Client: The target is a DUF3408 domain-containing protein, possibly just one domain of it: MITTKITIKPHLAEYIIGKYNACELGPIRFPDRDDLYHTVFSLTEKRPNNCPVDSGNLELVLPERREGKSPLTFNYLGYRSVKIIEKKIETRLWAELHDLIDENKHFYGIQYIESVAYFMRKYAIVSISEDALLKNYYRWREIVRQKKRRRSYQKREL

The starting design is a minibinder of 86 residues: GKADFSKLIRAYQTVKAAGDERLTHAFLLMAKEIMPASFDEFIAAARAEGVEVDASDADRGNLEFFRTLFDIFRAAERLLRRQRQQ

The predicted pose of the binder on its target:
Amino acid sequence: MITTKITIKPHLAEYIIGKYNACELGPIRFPDRDDLYHTVFSLTEKRPNNCPVDSGNLELVLPERREGKSPLTFNYLGYRSVKIIEKKIETRLWAELHDLIDENKHFYGIQYIESVAYFMRKYAIVSISEDALLKNYYRWREIVRQKKRRRSYQKREL
Amino acid sequence: GKADFSKLIRAYQTVKAAGDERLTHAFLLMAKEIMPASFDEFIAAARAEGVEVDASDADRGNLEFFRTLFDIFRAAERLLRRQRQQ
Repeated sequence: MITTKITIKPHLAEYIIGKYNACELGPIRFPDRDDLYHTVFSLTEKRPNNCPVDSGNLELVLPERREGKSPLTFNYLGYRSVKIIEKKIETRLWAELHDLIDENKHFYGIQYIESVAYFMRKYAIVSISEDALLKNYYRWREIVRQKKRRRSYQKREL
Repeated sequence: GKADFSKLIRAYQTVKAAGDERLTHAFLLMAKEIMPASFDEFIAAARAEGVEVDASDADRGNLEFFRTLFDIFRAAERLLRRQRQQ
């Protein structure tokens, strides 16, 4: 089992650890049907000369496939690759949070802040505030509202 | 009140009407896990509307036992909602 460590925003690391490693303290193994598995596999490179020892707040198990890049050789994730992985994790976190808040309100009338608190407890997220997550949700709602407004305005102009 | 429990109470009544108390216990456990600070207020609001409910039934809930059923139900509701919006 070959692993590497990467550094991402702390709350994103907490989210992934809570989501994929709820019962274990070991490195994160993505299921091979997960887009993150394929993303990591596609981004691994041969380790450059004079490369520092891997460090970071998220330890990933490198994909092992019979055909393709061996993690014994392709075990390096560069800065840009880490940023791509971080962005995909962030997009997933926000999508899951926004859906949870919307669905809990629509189906059960649950207050937004309660859904945020639940999301944070579910994944043991502690490095970002409830208020920051809630403000992100309100910003998302405003973006969606403005998109609907533009569509209505465009229809009326014709 | 301040929190609107009408949708949650209606959902509970729908689950209760199925006649299987394991489903009602799991529903109450779900509600308690999502909103632990408001759970007792939800129970009080349900009782004020004449709905028979016991907060301690959440302690007998087993979400793993019924997780697939709740996931299927919520997926179906999501699909129907999207069709109405189109």

Where do they meet?

Consultant: Along two helical stretches of the target and the loop joining them, from E103 to K122. The site mixes aromatic side chains (H106, F107, Y108, Y118) and I110 with acidic E103 and E114 and basic R121 and K122. Any residue I number above 86 is the target's; the rest are the binder's. All structures and outcomes here are computed predictions, untested by experiment.

At the start, binder residues K7, L8, A11, M30 and R74 surround Y108. I34 lies against I110 and Y118, P36 rests on R121, and S38 hydrogen-bonds to E114. From helix 5, E77, R78 and R81 reach F107, E103 and H106, respectively.

Client: Trial 1 is M35K, in the loop after helix 2. How does it do?

Consultant: It scores far below the starting design, our running best. M35 only grazes the target's I110 and E114, yet with lysine there the binder cannot be placed reliably. A charge may be poorly tolerated beside nonpolar I110, even with an acid nearby.

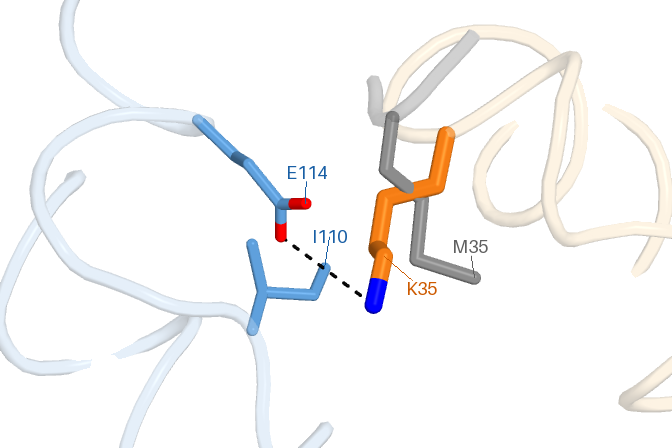
M35K near target I110 and E114, with the old side chain gray, the new one orange and target residues blue. In every panel, a dashed line is a polar contact in that particular model; the discussion ignores those that don't recur across predictions.

Client: Trial 2 combines mutations in helices 1 and 5, A11Y/E77M.

Consultant: That scores below the running best. A11 sits against the target's Y108 and E77 against F107, while the variant has no dependable pose. Tyrosine might crowd a space that suits alanine, but I cannot separate that from the loss of the glutamate.

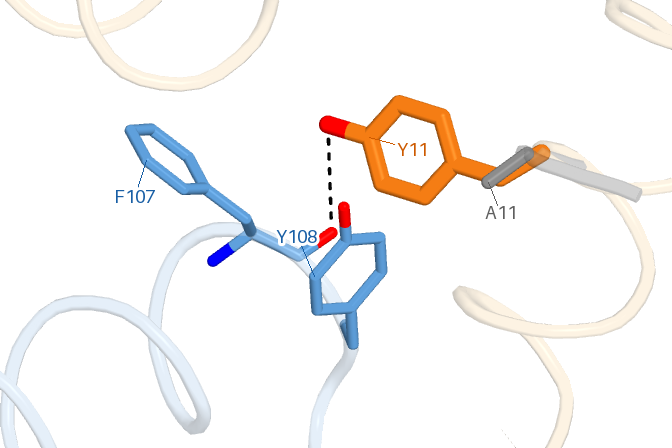
A11Y, with target F107 and Y108.

Client: What about trial 3, A3E/M30I?

Consultant: It scores far below the running best. A3, in the opening loop, brushes the target's Q111, and M30 in helix 2 lies on Y108. The new contacts are uncertain. Glutamate could be repelled by the target's E114, or branched isoleucine could fit poorly where flexible methionine sits.

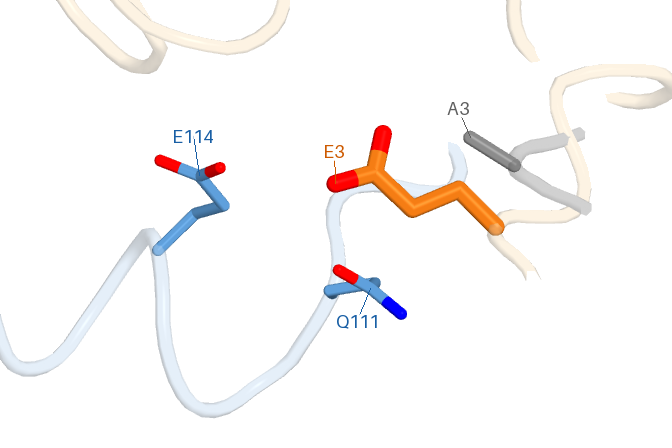
A3E, with target Q111 and E114.

Client: Trial 4 is D4Y/F27W, again in the opening loop and helix 2.

Consultant: This pair also scores far below the running best. Both original residues lightly touch the target's Y108, and D4 skims G109 too. Larger rings might disturb the binder's shape around Y108, although without a trustworthy pose that remains a guess.

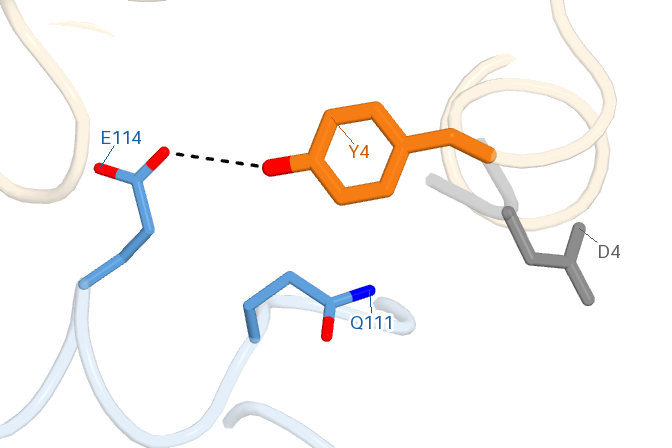
D4Y, with target Q111 and E114.

Client: And R81Y, in helix 5, for trial 5?

Consultant: It scores about level with the running best and is not kept. Arginine lies against the target's H106 and hydrogen-bonds to it, whereas tyrosine finds no lasting partner. That contact therefore appears dispensable.

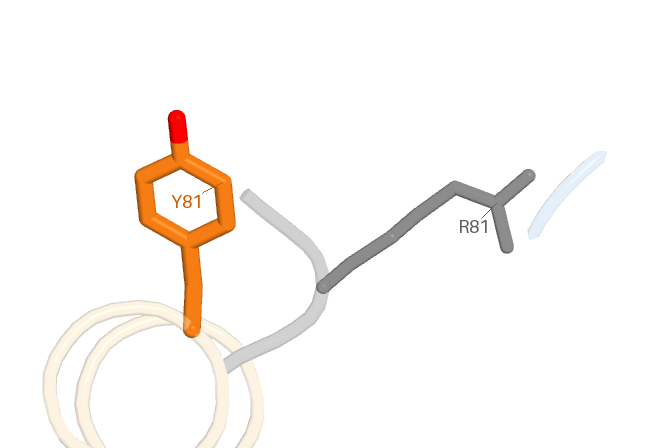
R81Y, with the old binder laid onto the new pose and no target residue close enough to draw.

Client: Trial 6 makes R74I in the same helix.

Consultant: Again it scores roughly even, so the running best stands. Arginine's contact with the target's Y108 gives way to isoleucine against E103 and F107. The binder's F73 also reaches F107, and R78 forms a salt bridge with target D99. The gains and the loss may simply offset each other.

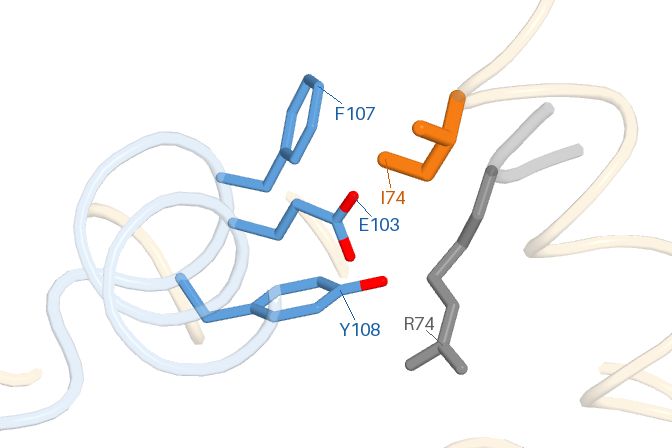
R74I, with target E103, F107 and Y108.

Client: Trial 7 is A3R, in the opening loop.

Consultant: A3R scores far above the running best and is carried forward. Where alanine hardly reaches the target's Q111, arginine lies along it and forms a salt bridge with E114. Its length and positive tip probably suit this polar, acidic patch. Elsewhere, the binder's R67 now comes close to the target's K122, a potentially unfavorable meeting of like charges.

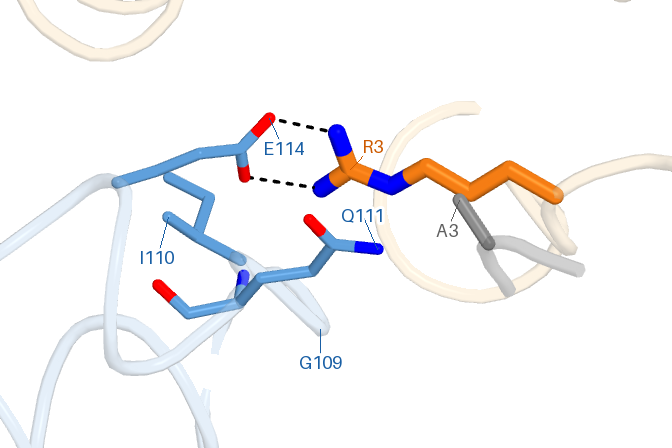
A3R, with target G109, I110, Q111 and E114.

Client: On that design, trial 8 makes F27K/M35N.

Consultant: It scores far below the new running best, in which F27 rests on the target's Y108 and M35 on E114. No convincing pose emerges for the variant. Replacing two hydrophobic side chains with polar ones plausibly undermines that packing, though either mutation could be responsible.

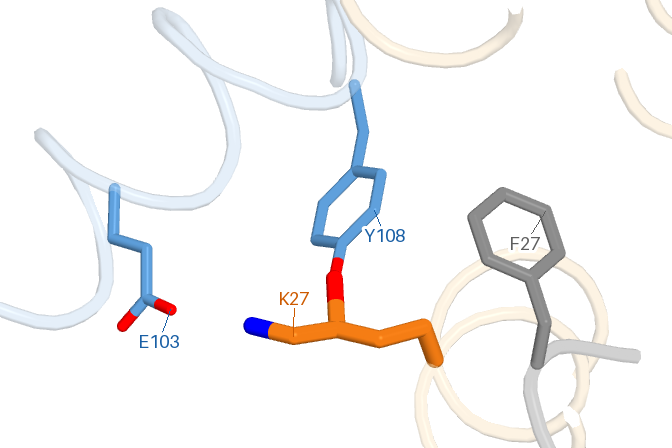
F27K, with target E103 and Y108.

Client: How does trial 9 fare, with I34D at the end of helix 2?

Consultant: It scores far below the running best. Isoleucine nestles against the target's I110 and Y118, and with aspartate the binder's placement becomes uncertain. A short, charged side chain would cover less of that hydrophobic surface and be costly to remove from water, which likely explains the drop.

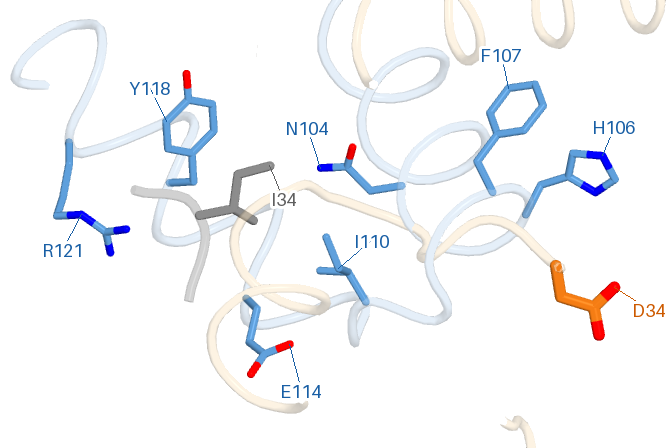
I34D laid onto the earlier design's pose, with target N104, H106, F107, I110, E114, Y118 and R121.

Client: Trial 10 changes its neighbor, E33I.

Consultant: This scores far below the running best too. The backbone hydrogen bond to the target's R121 survives, isoleucine adds contact with Y118, and R74 reaches F107, while R3 comes away from Q111. Those shifts do not readily explain so large a fall. Glutamate's negative charge may be useful near R121.

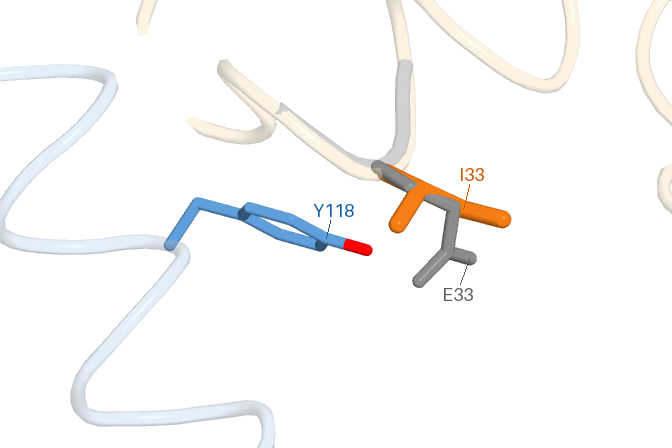
E33I, with target Y118.

Client: What happens with R3S in trial 11?

Consultant: It scores below the running best. Serine only skims the target's Q111 and E114, giving up arginine's packing and salt bridge, and M35 also loses its contact with E114. A small polar group seems unable to stand in for a long, positive one.

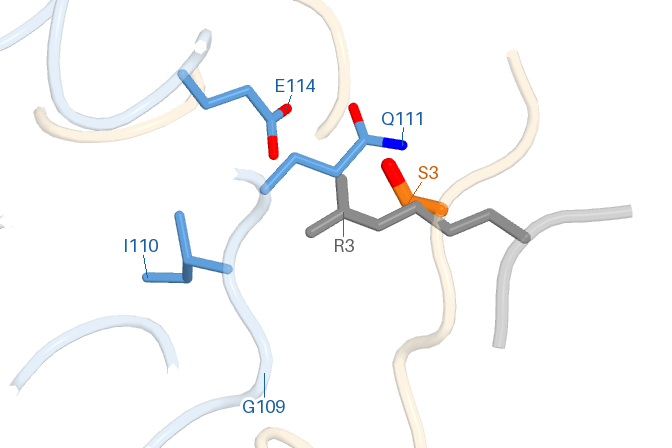
R3S, with target G109, I110, Q111 and E114.

Client: Trial 12 is F65G/R67E, in the loop before helix 5.

Consultant: The pair scores far above the running best, and both mutations are carried forward with A3R. Reversing the charge at 67 turns a likely repulsion from the target's K122 into a salt bridge. Position 65 has no stable target contact either way, though glycine may let the loop bend differently.

The wider interface shifts as well: E33 settles on Y118, L69 on Y108 and F70 on F107, while I34 loses its backbone hydrogen bond to R121 and R74 its salt bridge with E103. The charge reversal is an appealing explanation, but its share cannot be separated from that of F65G.

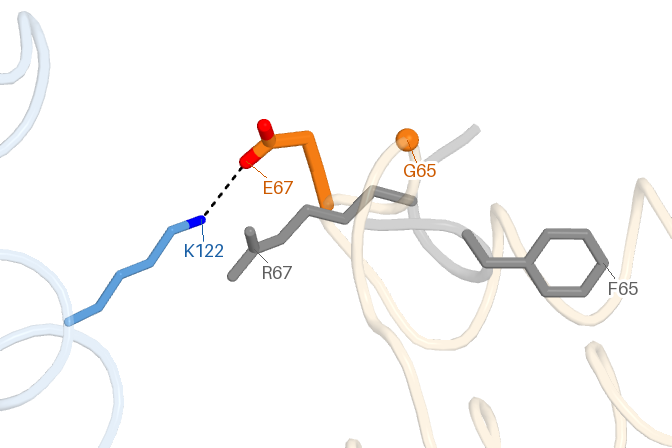
F65G/R67E near target K122, with the old binder laid onto the new pose.

Client: Trial 13 puts M30Y into helix 2.

Consultant: It scores below the running best. In that design M30 has no persistent target contact, whereas tyrosine reaches the target's Y118. The added contact does not account for the result; perhaps the rigid ring strains the binder's own packing.

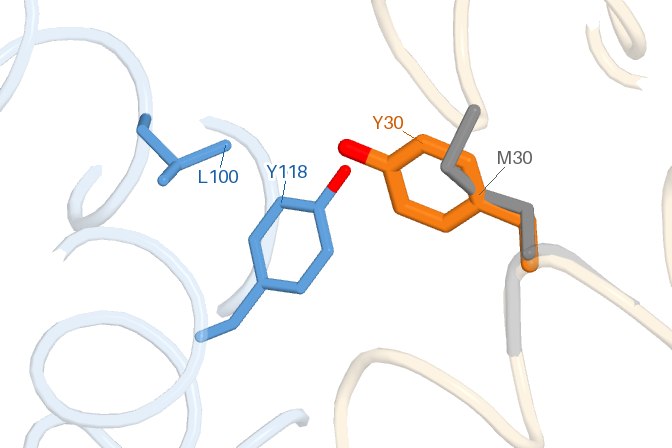
M30Y, with target L100 and Y118.

Client: And trial 14, R3E?

Consultant: That scores below the running best. Arginine here hydrogen-bonds to the backbone of the target's G109, lies on Q111 and pairs with E114. Glutamate still touches Q111 and even hydrogen-bonds to it, but brings a negative charge near E114. Trading attraction for repulsion probably outweighs the new bond.

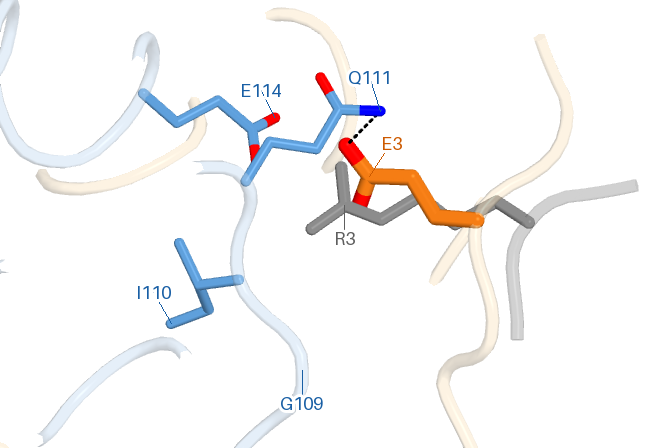
R3E, with target G109, I110, Q111 and E114.

Client: Trial 15 is I34M.

Consultant: It scores on a par with the running best, so isoleucine stays. Methionine keeps the contacts with the target's I110 and Y118 and extends to N104. Meanwhile M35 gains I110 and F70 loses F107. Set beside I34D, this suggests that hydrophobic character matters more here than exact shape.

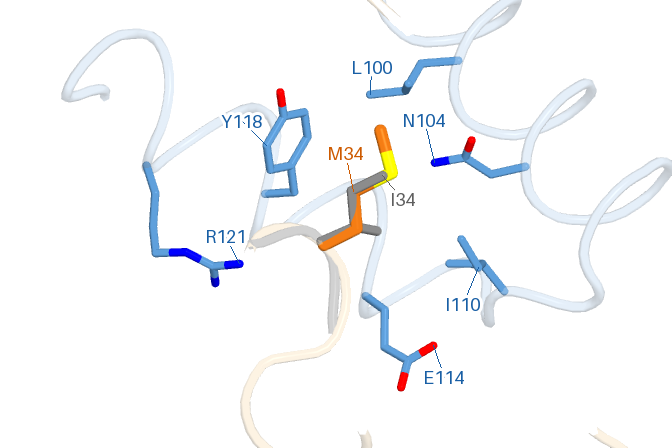
I34M, with target L100, N104, I110, E114, Y118 and R121.

Client: Trial 16 changes the opening loop and helix 5 together, R3E/F70Y.

Consultant: The combination scores far below the running best. Position 3 loses its hold on the target's G109, Q111 and E114. Tyrosine at 70 does what phenylalanine does, lying against E103 and F107 with a backbone hydrogen bond to Y108. Since R3E alone costs less, the extra hydroxyl may add a penalty in this setting, although the contacts at 70 do not show why.

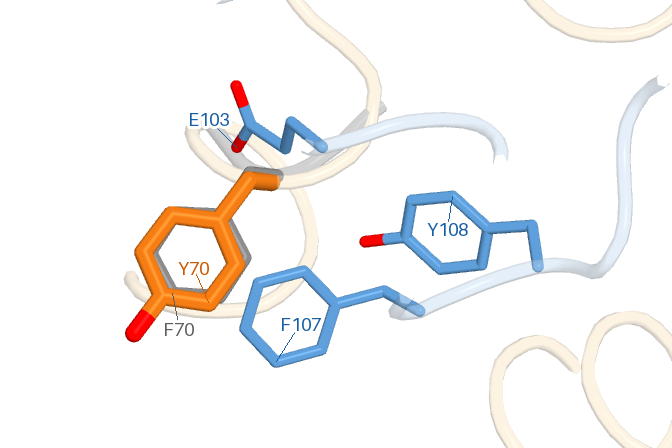
F70Y, with target E103, F107 and Y108.

Client: What of K7I/E33K, in helices 1 and 2, for trial 17?

Consultant: It scores below the running best. Isoleucine at 7 still meets the target's Y108 but lacks lysine's contact with F107 and its hydrogen bond to the H106 backbone. Lysine at 33 preserves the Y118 contact and the backbone bond to R121, while putting a positive charge in a basic neighborhood. Either change could contribute.

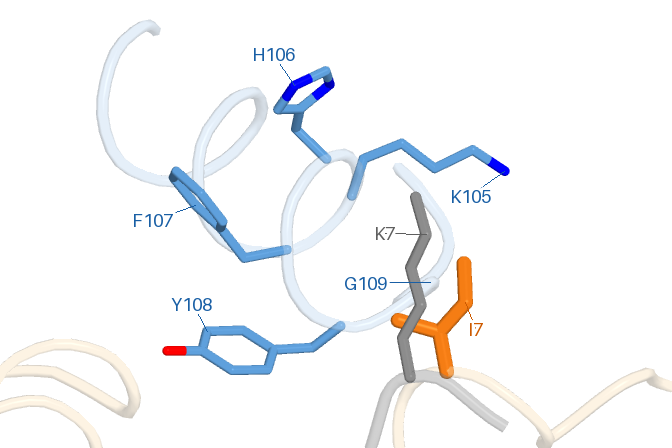
K7I, with target K105, H106, F107, Y108 and G109.

Client: Trial 18 is I34R/M35K.

Consultant: This scores far below the running best. I34 normally covers the target's I110 and Y118, with M35 against E114, but the variant cannot be positioned with confidence. As with I34D and M35K individually, charge seems poorly tolerated in this hydrophobic pair.

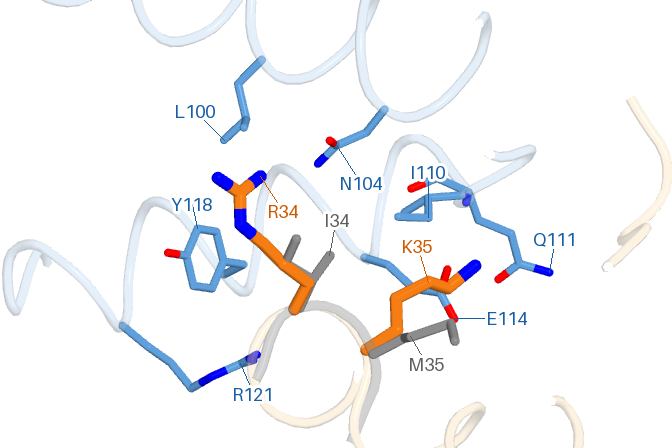
I34R/M35K laid onto the earlier design's pose, with target L100, N104, I110, Q111, E114, Y118 and R121.

Client: Which design is best overall?

Consultant: The one from trial 12, carrying A3R/F65G/R67E. It scores far above the start, and its interface is predicted with confidence. Its sequence is: GKRDFSKLIRAYQTVKAAGDERLTHAFLLMAKEIMPASFDEFIAAARAEGVEVDASDADRGNLEGFETLFDIFRAAERLLRRQRQQ

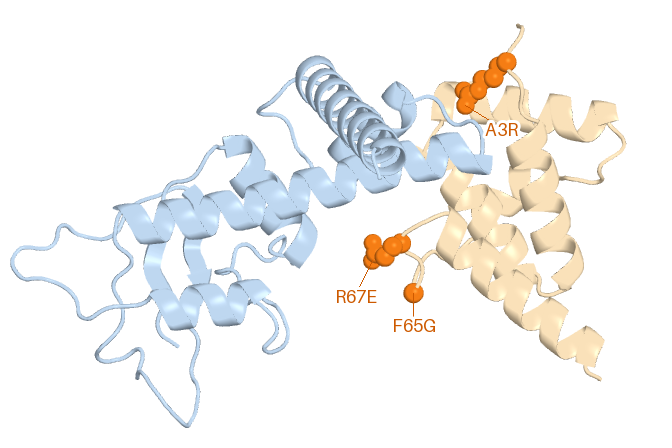
The whole final complex, with the target pale blue, the binder pale orange and side chains that differ from the start as orange spheres.

Client: So what does this target want from a binder?

Consultant: The predictions favor a hydrophobic center flanked by complementary charges. At binder position 34 they favor isoleucine or methionine against the target's I110 and Y118, with methionine next door at 35. At position 3 they favor arginine, which reaches G109, Q111 and E114. They also favor glutamate at 67 facing K122, although that evidence comes only together with glycine at 65.

In the final model, K7, L8, A11 and L69 enclose the target's Y108, and K7 and F70 cover F107. E33 rests on Y118 and P36 on R121, while S38 hydrogen-bonds to E114. Glutamate is preferred over isoleucine at 33. The case for lysine at 7, alanine at 11 and phenylalanine at 70 rests on paired mutations, and that for L8, P36, S38 and L69 on modelled contacts alone.

The predictions argue against charges at 34 or 35, a short or acidic residue at 3, and tyrosine at 30. Extra contact alone is no sure gain: they favor keeping the nonpolar packing intact and matching the target's charges around it.